# Substitutions in a nanobody modelled against a peptidase

Target peptidase sequence: MIESIQHKGLKLLWEKDNSSKIPATQILKIKMILTLLDSAINVEDMNFPGSGLHPLRGDLAGFWSVKVNGNYRLIFRFENENAFDVDYIDYH

Starting nanobody (VHH) sequence: ELQLVESGGGLVQAGGSLTVSCAASGRPISDYSLAWSRQAPGKERELVAGIFPLDVTSYADTVKGRFTISRDNAKNTLYLQMNSLKPEDTAMYYCAAVGPMIPMSLSSLDYWGQGTQVTVSG

Predicted complex (target, then binder):
Amino acid sequence: MIESIQHKGLKLLWEKDNSSKIPATQILKIKMILTLLDSAINVEDMNFPGSGLHPLRGDLAGFWSVKVNGNYRLIFRFENENAFDVDYIDYH
Amino acid sequence: ELQLVESGGGLVQAGGSLTVSCAASGRPISDYSLAWSRQAPGKERELVAGIFPLDVTSYADTVKGRFTISRDNAKNTLYLQMNSLKPEDTAMYYCAAVGPMIPMSLSSLDYWGQGTQVTVSG
């Protein structure tokens, strides 16, 4: 289950169905990824086609990353069937 | 229960196009998330495309921009349009399905077809 979201636009979308802070072309894919993340039992459940699921290192150690499109990623920590600190970043 | 049968495979020249189909019976495909996977000779099976509720699609990097997954709920059929085909696209192509709220992975996909062979020469 998703336990915390850092990105305010993702939080509005997930908790209020308010997409005003999310690019219109990404709304449906982000909703799909969040729905999968909320139902995931283990992190490998996020390995959908093209996800590029991988752990991050350095300053983002402890996070996992999946692709949204282009250079944008959804990142999260995952422990005990729960996702934490969900964020949406431009990853170059 | 849901049954899946692929068709439309064949021999095609490199650079060509081909559409494979997956006819479903027993249950409406609108109740599922759907995927195409492939297995080349001597290689592990890989997911190439998925279609989720509200027709959200996602593609493996190796096929993105060349392949299009789609479905027709009225015909209960899933499609994969393959353009700009390459010899490395040669594989047995399988359609697969899982419940719409279940994550999509090779291990989570519950229903599988028998496959249809696509061979790209050239």

The site on the target was largely helical. It combined a nonpolar patch around Leu28, Met32 and Leu36 with a polar region containing Ser39, Glu44 and Asp45, a loop carrying Phe48, Pro49 and Gly50, and Lys67 on a strand. The starting nanobody engaged it through CDR2, CDR3 and the framework residues Leu47 and Asp61. Numbering is sequential along each chain and follows no antibody scheme.

All structures and changes in binding were predicted by computation, and none was checked by experiment. Each step made one substitution in the current lead, which at first was the starting design.

## Step 1: P103L

The CDR3 substitution P103L was predicted to weaken binding and was not kept. Pro103 had rested against the target's Ser39 and Asp45, whereas the leucine variant could not be placed reliably on the target. Proline is compact and restricts the backbone, so leucine may have loosened the loop while bringing extra nonpolar bulk to a polar surface.

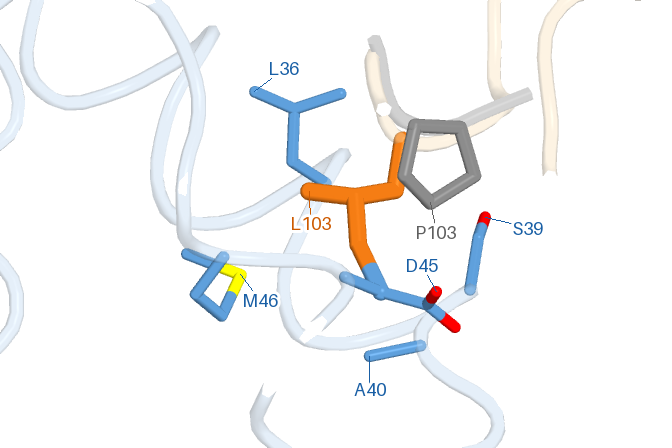
P103L, with the old side chain in gray, the new one in orange, and target residues Leu36, Ser39, Ala40, Asp45 and Met46 in blue. Dashes in these pictures mark polar contacts in a single prediction; the description keeps to bonds found in a majority of the models.

## Step 2: F52S

With F52S in CDR2, the modelled interface deteriorated, and the current lead stayed as it was. The ring of Phe52 had covered Met32 and Leu36 on the target helix. The variant had no well-defined binding mode, but a small, polar serine would probably leave these hydrophobic side chains uncovered.

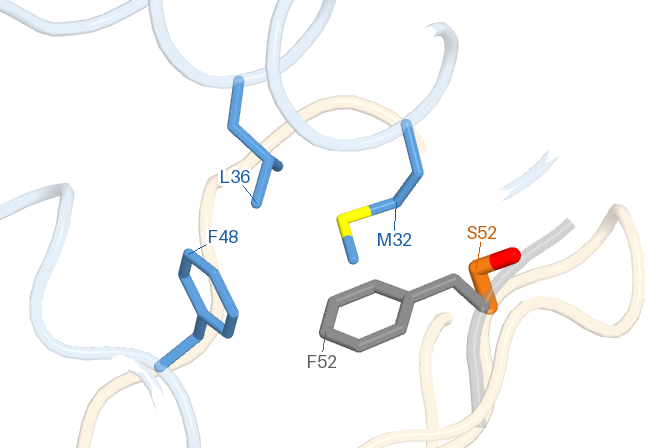
F52S, laid onto the earlier design's pose, with target residues Met32, Leu36 and Phe48.

## Step 3: S58I

S58I, also in CDR2, was expected to reduce affinity and was set aside. Ser58 had contacted the target's Phe48 and formed a hydrogen bond to the backbone of Pro49. The variant's position on the target was uncertain. Isoleucine has no hydroxyl to make that bond, and its larger side chain may also have crowded the target loop.

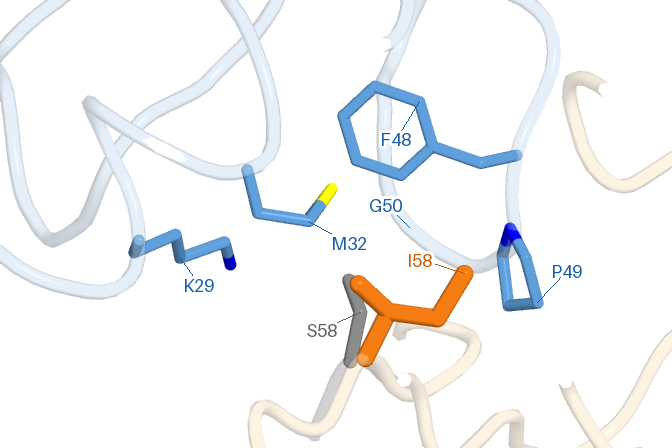
S58I, superimposed on the earlier design's pose, with target residues Lys29, Met32, Phe48, Pro49 and Gly50.

## Step 4: F52K

The F52K variant was predicted to bind more weakly, so Phe52 remained. No dependable complex emerged to show what replaced the aromatic contact with the target's Met32 and Leu36. Lysine offers a long aliphatic stem, but it is flexible and ends in a charge that would probably be costly to bury against this patch.

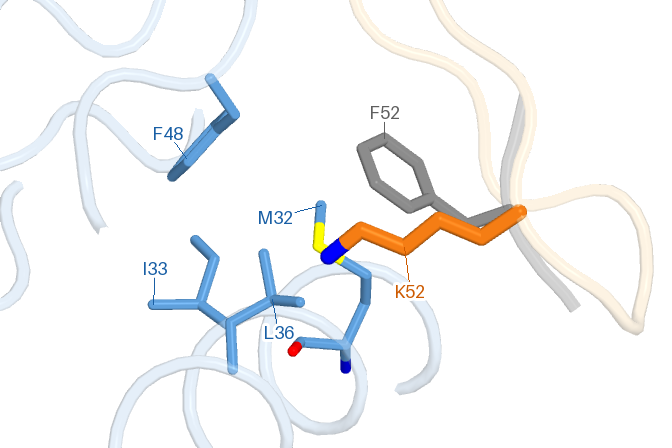
F52K, laid onto the earlier design's pose, beside target residues Met32, Ile33, Leu36 and Phe48.

## Step 5: S58V

The modelled interface deteriorated with S58V, which was not carried forward. The variant's contacts could not be assigned with confidence. Valine is smaller than isoleucine but equally unable to reproduce the serine's hydrogen bond to the target's Pro49 backbone, a loss that may explain both results.

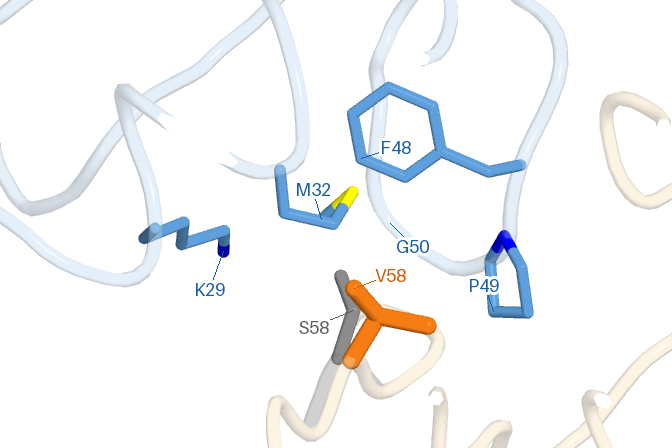
S58V, overlaid on the earlier design's pose, with target residues Lys29, Met32, Phe48, Pro49 and Gly50.

## Step 6: S58A

S58A was predicted to weaken binding, and the current lead kept its serine. Alanine removes the hydroxyl without adding bulk, which made crowding an unlikely explanation here. Although the variant had no reliable placement, the result suggested that the hydrogen bond to the target's Pro49 mattered in its own right.

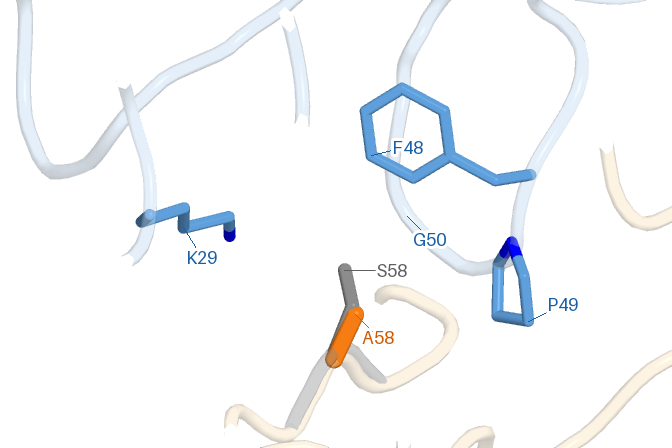
S58A, laid onto the earlier design's pose, near target residues Lys29, Phe48, Pro49 and Gly50.

## Step 7: V56A

The CDR2 substitution V56A was expected to reduce affinity and was dropped. Val56 had nestled against the target's Leu28, Lys29 and Met32, while the alanine variant settled into no clear orientation. Removing two methyl groups probably left the side chain too short to fill the space against the helix.

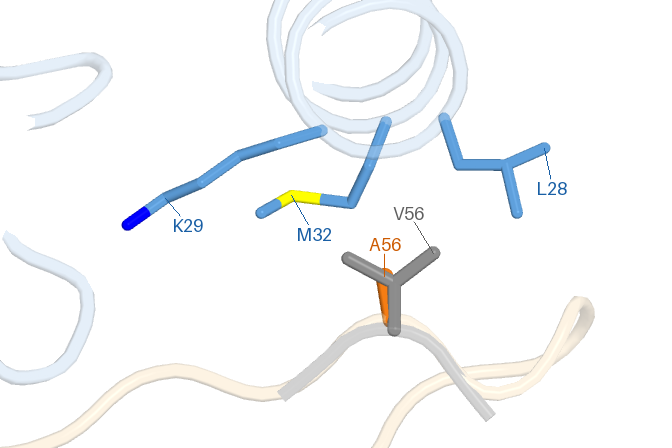
V56A, superimposed on the earlier design's pose, with target residues Leu28, Lys29 and Met32.

## Step 8: Y59N

Y59N in CDR2 left predicted binding essentially unchanged, and the current lead retained Tyr59. Both tyrosine and asparagine formed a hydrogen bond from their own backbone to that of the target's Gly50. Because this bond used no side-chain atoms, it plausibly tolerated the exchange of a large ring for a small amide.

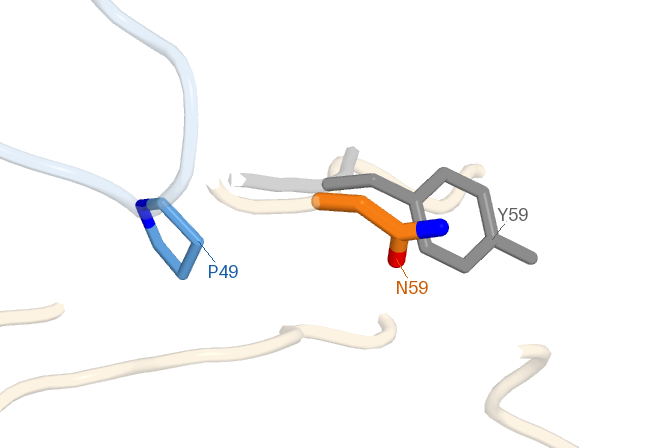
Y59N, shown with the target's Pro49.

## Step 9: V56I

With V56I, the nanobody was predicted to bind more weakly, and valine was retained. Isoleucine preserves the branched, nonpolar character that had met the target's Leu28, Lys29 and Met32, yet the modelled complex became uncertain. Taken with V56A, this suggested a closely fitted space in which even one additional carbon was unwelcome.

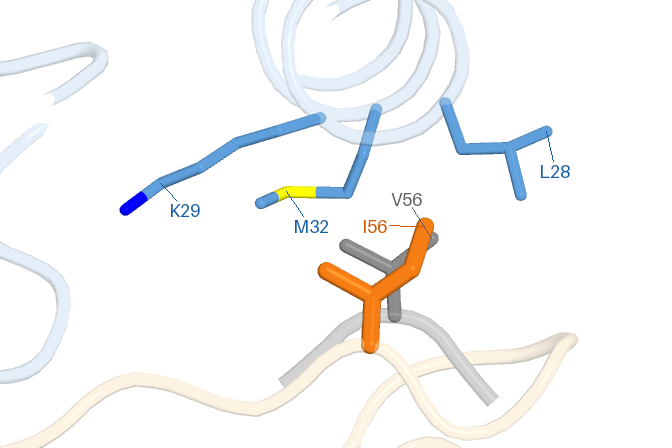
V56I beside target residues Leu28, Lys29 and Met32.

## Step 10: L54V

L54V in CDR2 caused the modelled interface to deteriorate and was not adopted. Leu54 had only grazed the target's Leu28, and the valine variant could not be positioned with confidence. So light a contact did not readily explain the result, although valine's branching near the backbone may have disturbed the loop.

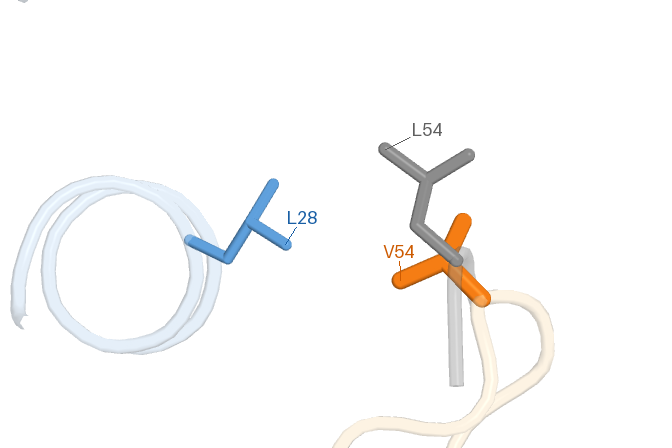
L54V, shown with the target's Leu28.

## Step 11: F52L

F52L was expected to reduce affinity, leaving the current lead unchanged. Leucine kept a hydrophobic side chain at the position that had faced the target's Met32 and Leu36, but gave no trustworthy binding geometry. Hydrophobicity alone therefore seemed insufficient, and the reach and flat face of the phenyl ring probably mattered as well.

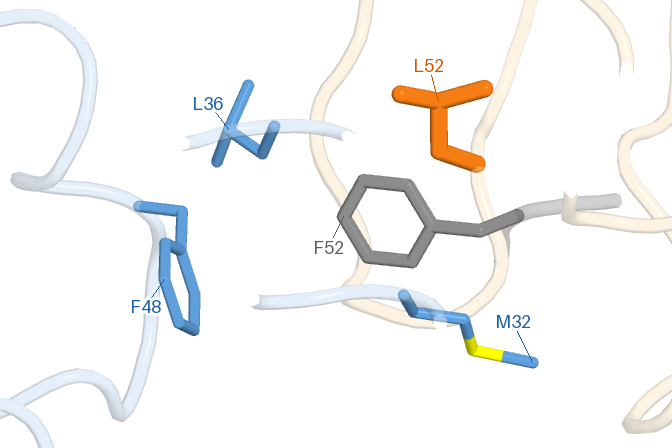
F52L with target residues Met32, Leu36 and Phe48.

## Step 12: S108R

With S108R in CDR3, the nanobody was predicted to bind far more tightly, and this variant became the current lead. Ser108 had made no consistent contact with the target. Arg108 lay against the target's Asp45 and formed a salt bridge with it. The long side chain apparently spanned a gap that serine could not, pairing a positive guanidinium group with a carboxylate at a position where no existing contact had to be sacrificed.

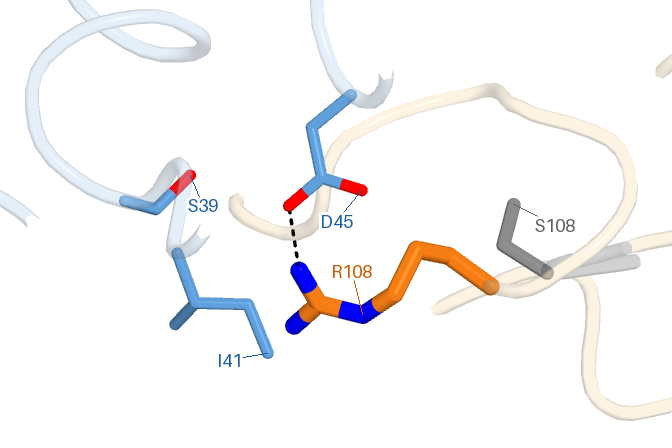
S108R with target residues Ser39, Ile41 and Asp45.

## Step 13: F52V

When F52V was made in the current lead, now carrying Arg108, the modelled interface deteriorated sharply, and the substitution was rejected. The defined contact with the target's Met32 and Leu36 gave way to an unresolved binding mode. Like the other replacements here, valine probably could not cover the surface that the ring did, and the presence of Arg108 did not compensate.

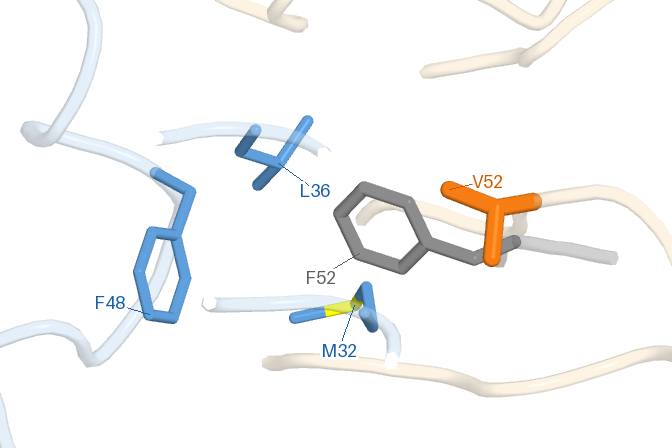
F52V near target residues Met32, Leu36 and Phe48.

## Step 14: S58Y

S58Y was expected to reduce affinity greatly and was not kept. Tyr58 made contact with the target's Lys29, Phe48 and Pro49, but the serine's hydrogen bond to the Pro49 backbone was gone. Tyrosine holds its hydroxyl much farther from the main chain, presumably out of position for that bond. As with isoleucine, valine and alanine, the result suggested that nonpolar contact was a poor exchange for a short, well-placed hydroxyl.

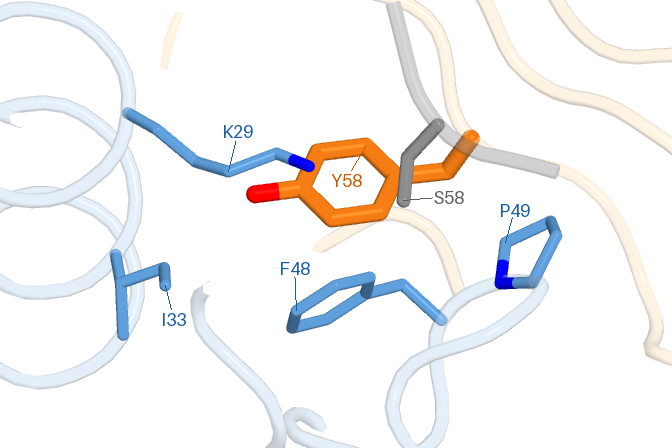
S58Y among target residues Lys29, Ile33, Phe48 and Pro49.

## Step 15: M101G

The modelled interface improved with M101G in CDR3, which joined S108R in the current lead. Met101 had leaned on the target's Thr35 while its backbone formed a hydrogen bond to Ser39. Gly101 gave up the first contact and preserved the second, so the contacts alone did not account for the gain. Glycine may have allowed a more relaxed loop conformation or removed bulk that fitted poorly beside the helix.

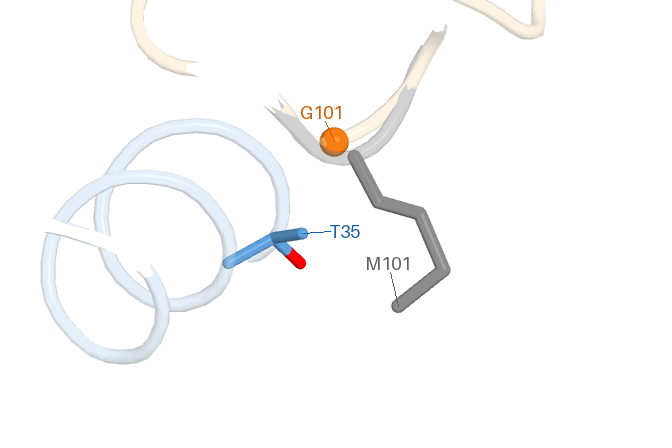
M101G, shown with the target's Thr35.

## Step 16: M104F

The CDR3 variant M104F was predicted to bind far more weakly, so the current lead kept methionine. Met104 had sat against Pro49 in the target loop, whereas Phe104 met Leu36 on the helix instead. The rigid ring may have been unable to follow the path of the flexible methionine, giving up Pro49 for a residue that the nanobody's Phe52 already contacted.

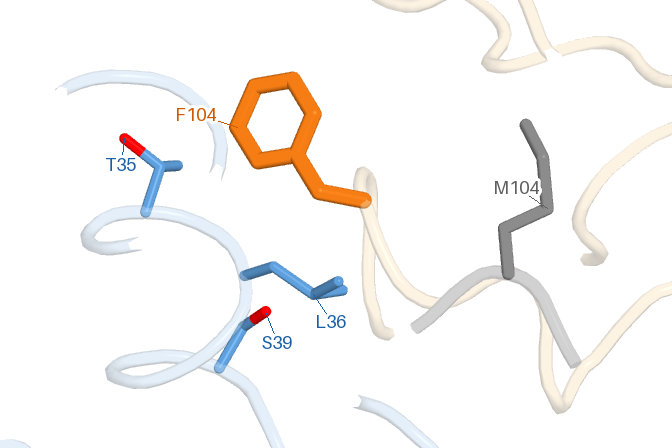
M104F, with the old binder laid onto the new pose, beside target residues Thr35, Leu36 and Ser39.

## Step 17: I102N

I102N in CDR3 was expected to enhance affinity and was added to the current lead. Ile102 had made only glancing contact with the target's Leu36, and Asn102 lightly brushed both Leu36 and Ser39. These marginal contacts offered no clear explanation. A polar amide may have been better suited than a hydrophobic side chain to a loosely engaged position near Ser39.

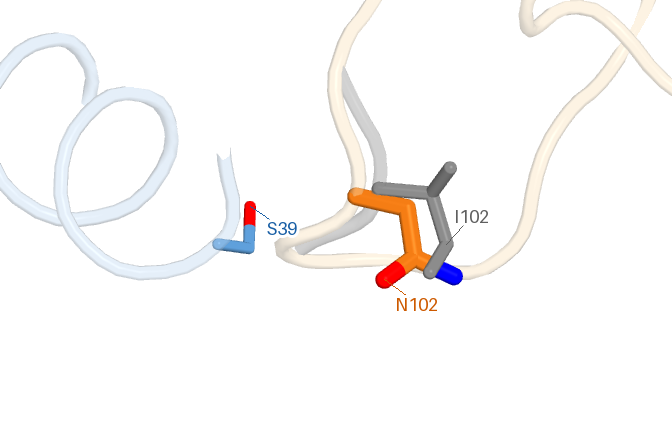
I102N beside the target's Ser39.

## The design carrying M101G, I102N and S108R

The best design of the series combined three CDR3 substitutions and was predicted to bind far more tightly than the starting nanobody.

Final sequence: ELQLVESGGGLVQAGGSLTVSCAASGRPISDYSLAWSRQAPGKERELVAGIFPLDVTSYADTVKGRFTISRDNAKNTLYLQMNSLKPEDTAMYYCAAVGPGNPMSLSRLDYWGQGTQVTVSG

Its interface was modelled with confidence. The CDR2 contacts were preserved, as were the framework contacts of Leu47 with the target's Pro49 and of Asp61, through a salt bridge, with Lys67. In CDR3, Pro103, Ser105 and Arg108 all gathered around the target's Asp45.

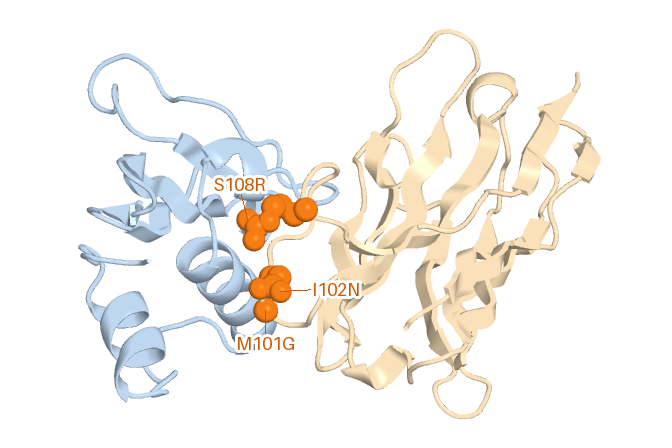
The whole final complex, with the target in pale blue, the binder in pale orange, and the side chains that differ from the start as orange spheres.

## What the predictions favored at this site

On the target's nonpolar helical patch, the predictions favored a close match of shape: an aromatic ring at nanobody position 52 over Met32 and Leu36, valine at 56 and leucine at 54. Along the target's Phe48 to Gly50 loop, they favored a short hydrogen-bonding serine at 58 and a flexible methionine at 104. Position 59 bonded through its backbone and tolerated asparagine, while the nanobody's Leu47 and Asp61 were never varied.

Around the target's Ser39 and Asp45, the largest predicted gain came from a long, positively charged arginine at position 108. The neighboring stretch of CDR3 fared best with glycine at 101, a polar asparagine at 102 and the original proline at 103.

The predictions argued against nonaromatic residues at 52, a smaller or larger side chain at 56, and any replacement at 58 that lost the hydrogen bond to the target backbone. They also disfavored valine at 54, leucine at 103 and phenylalanine at 104. Overall, they favored preserving the fitted CDR2 surface and pairing a positive charge with the target's Asp45 over adding hydrophobic bulk.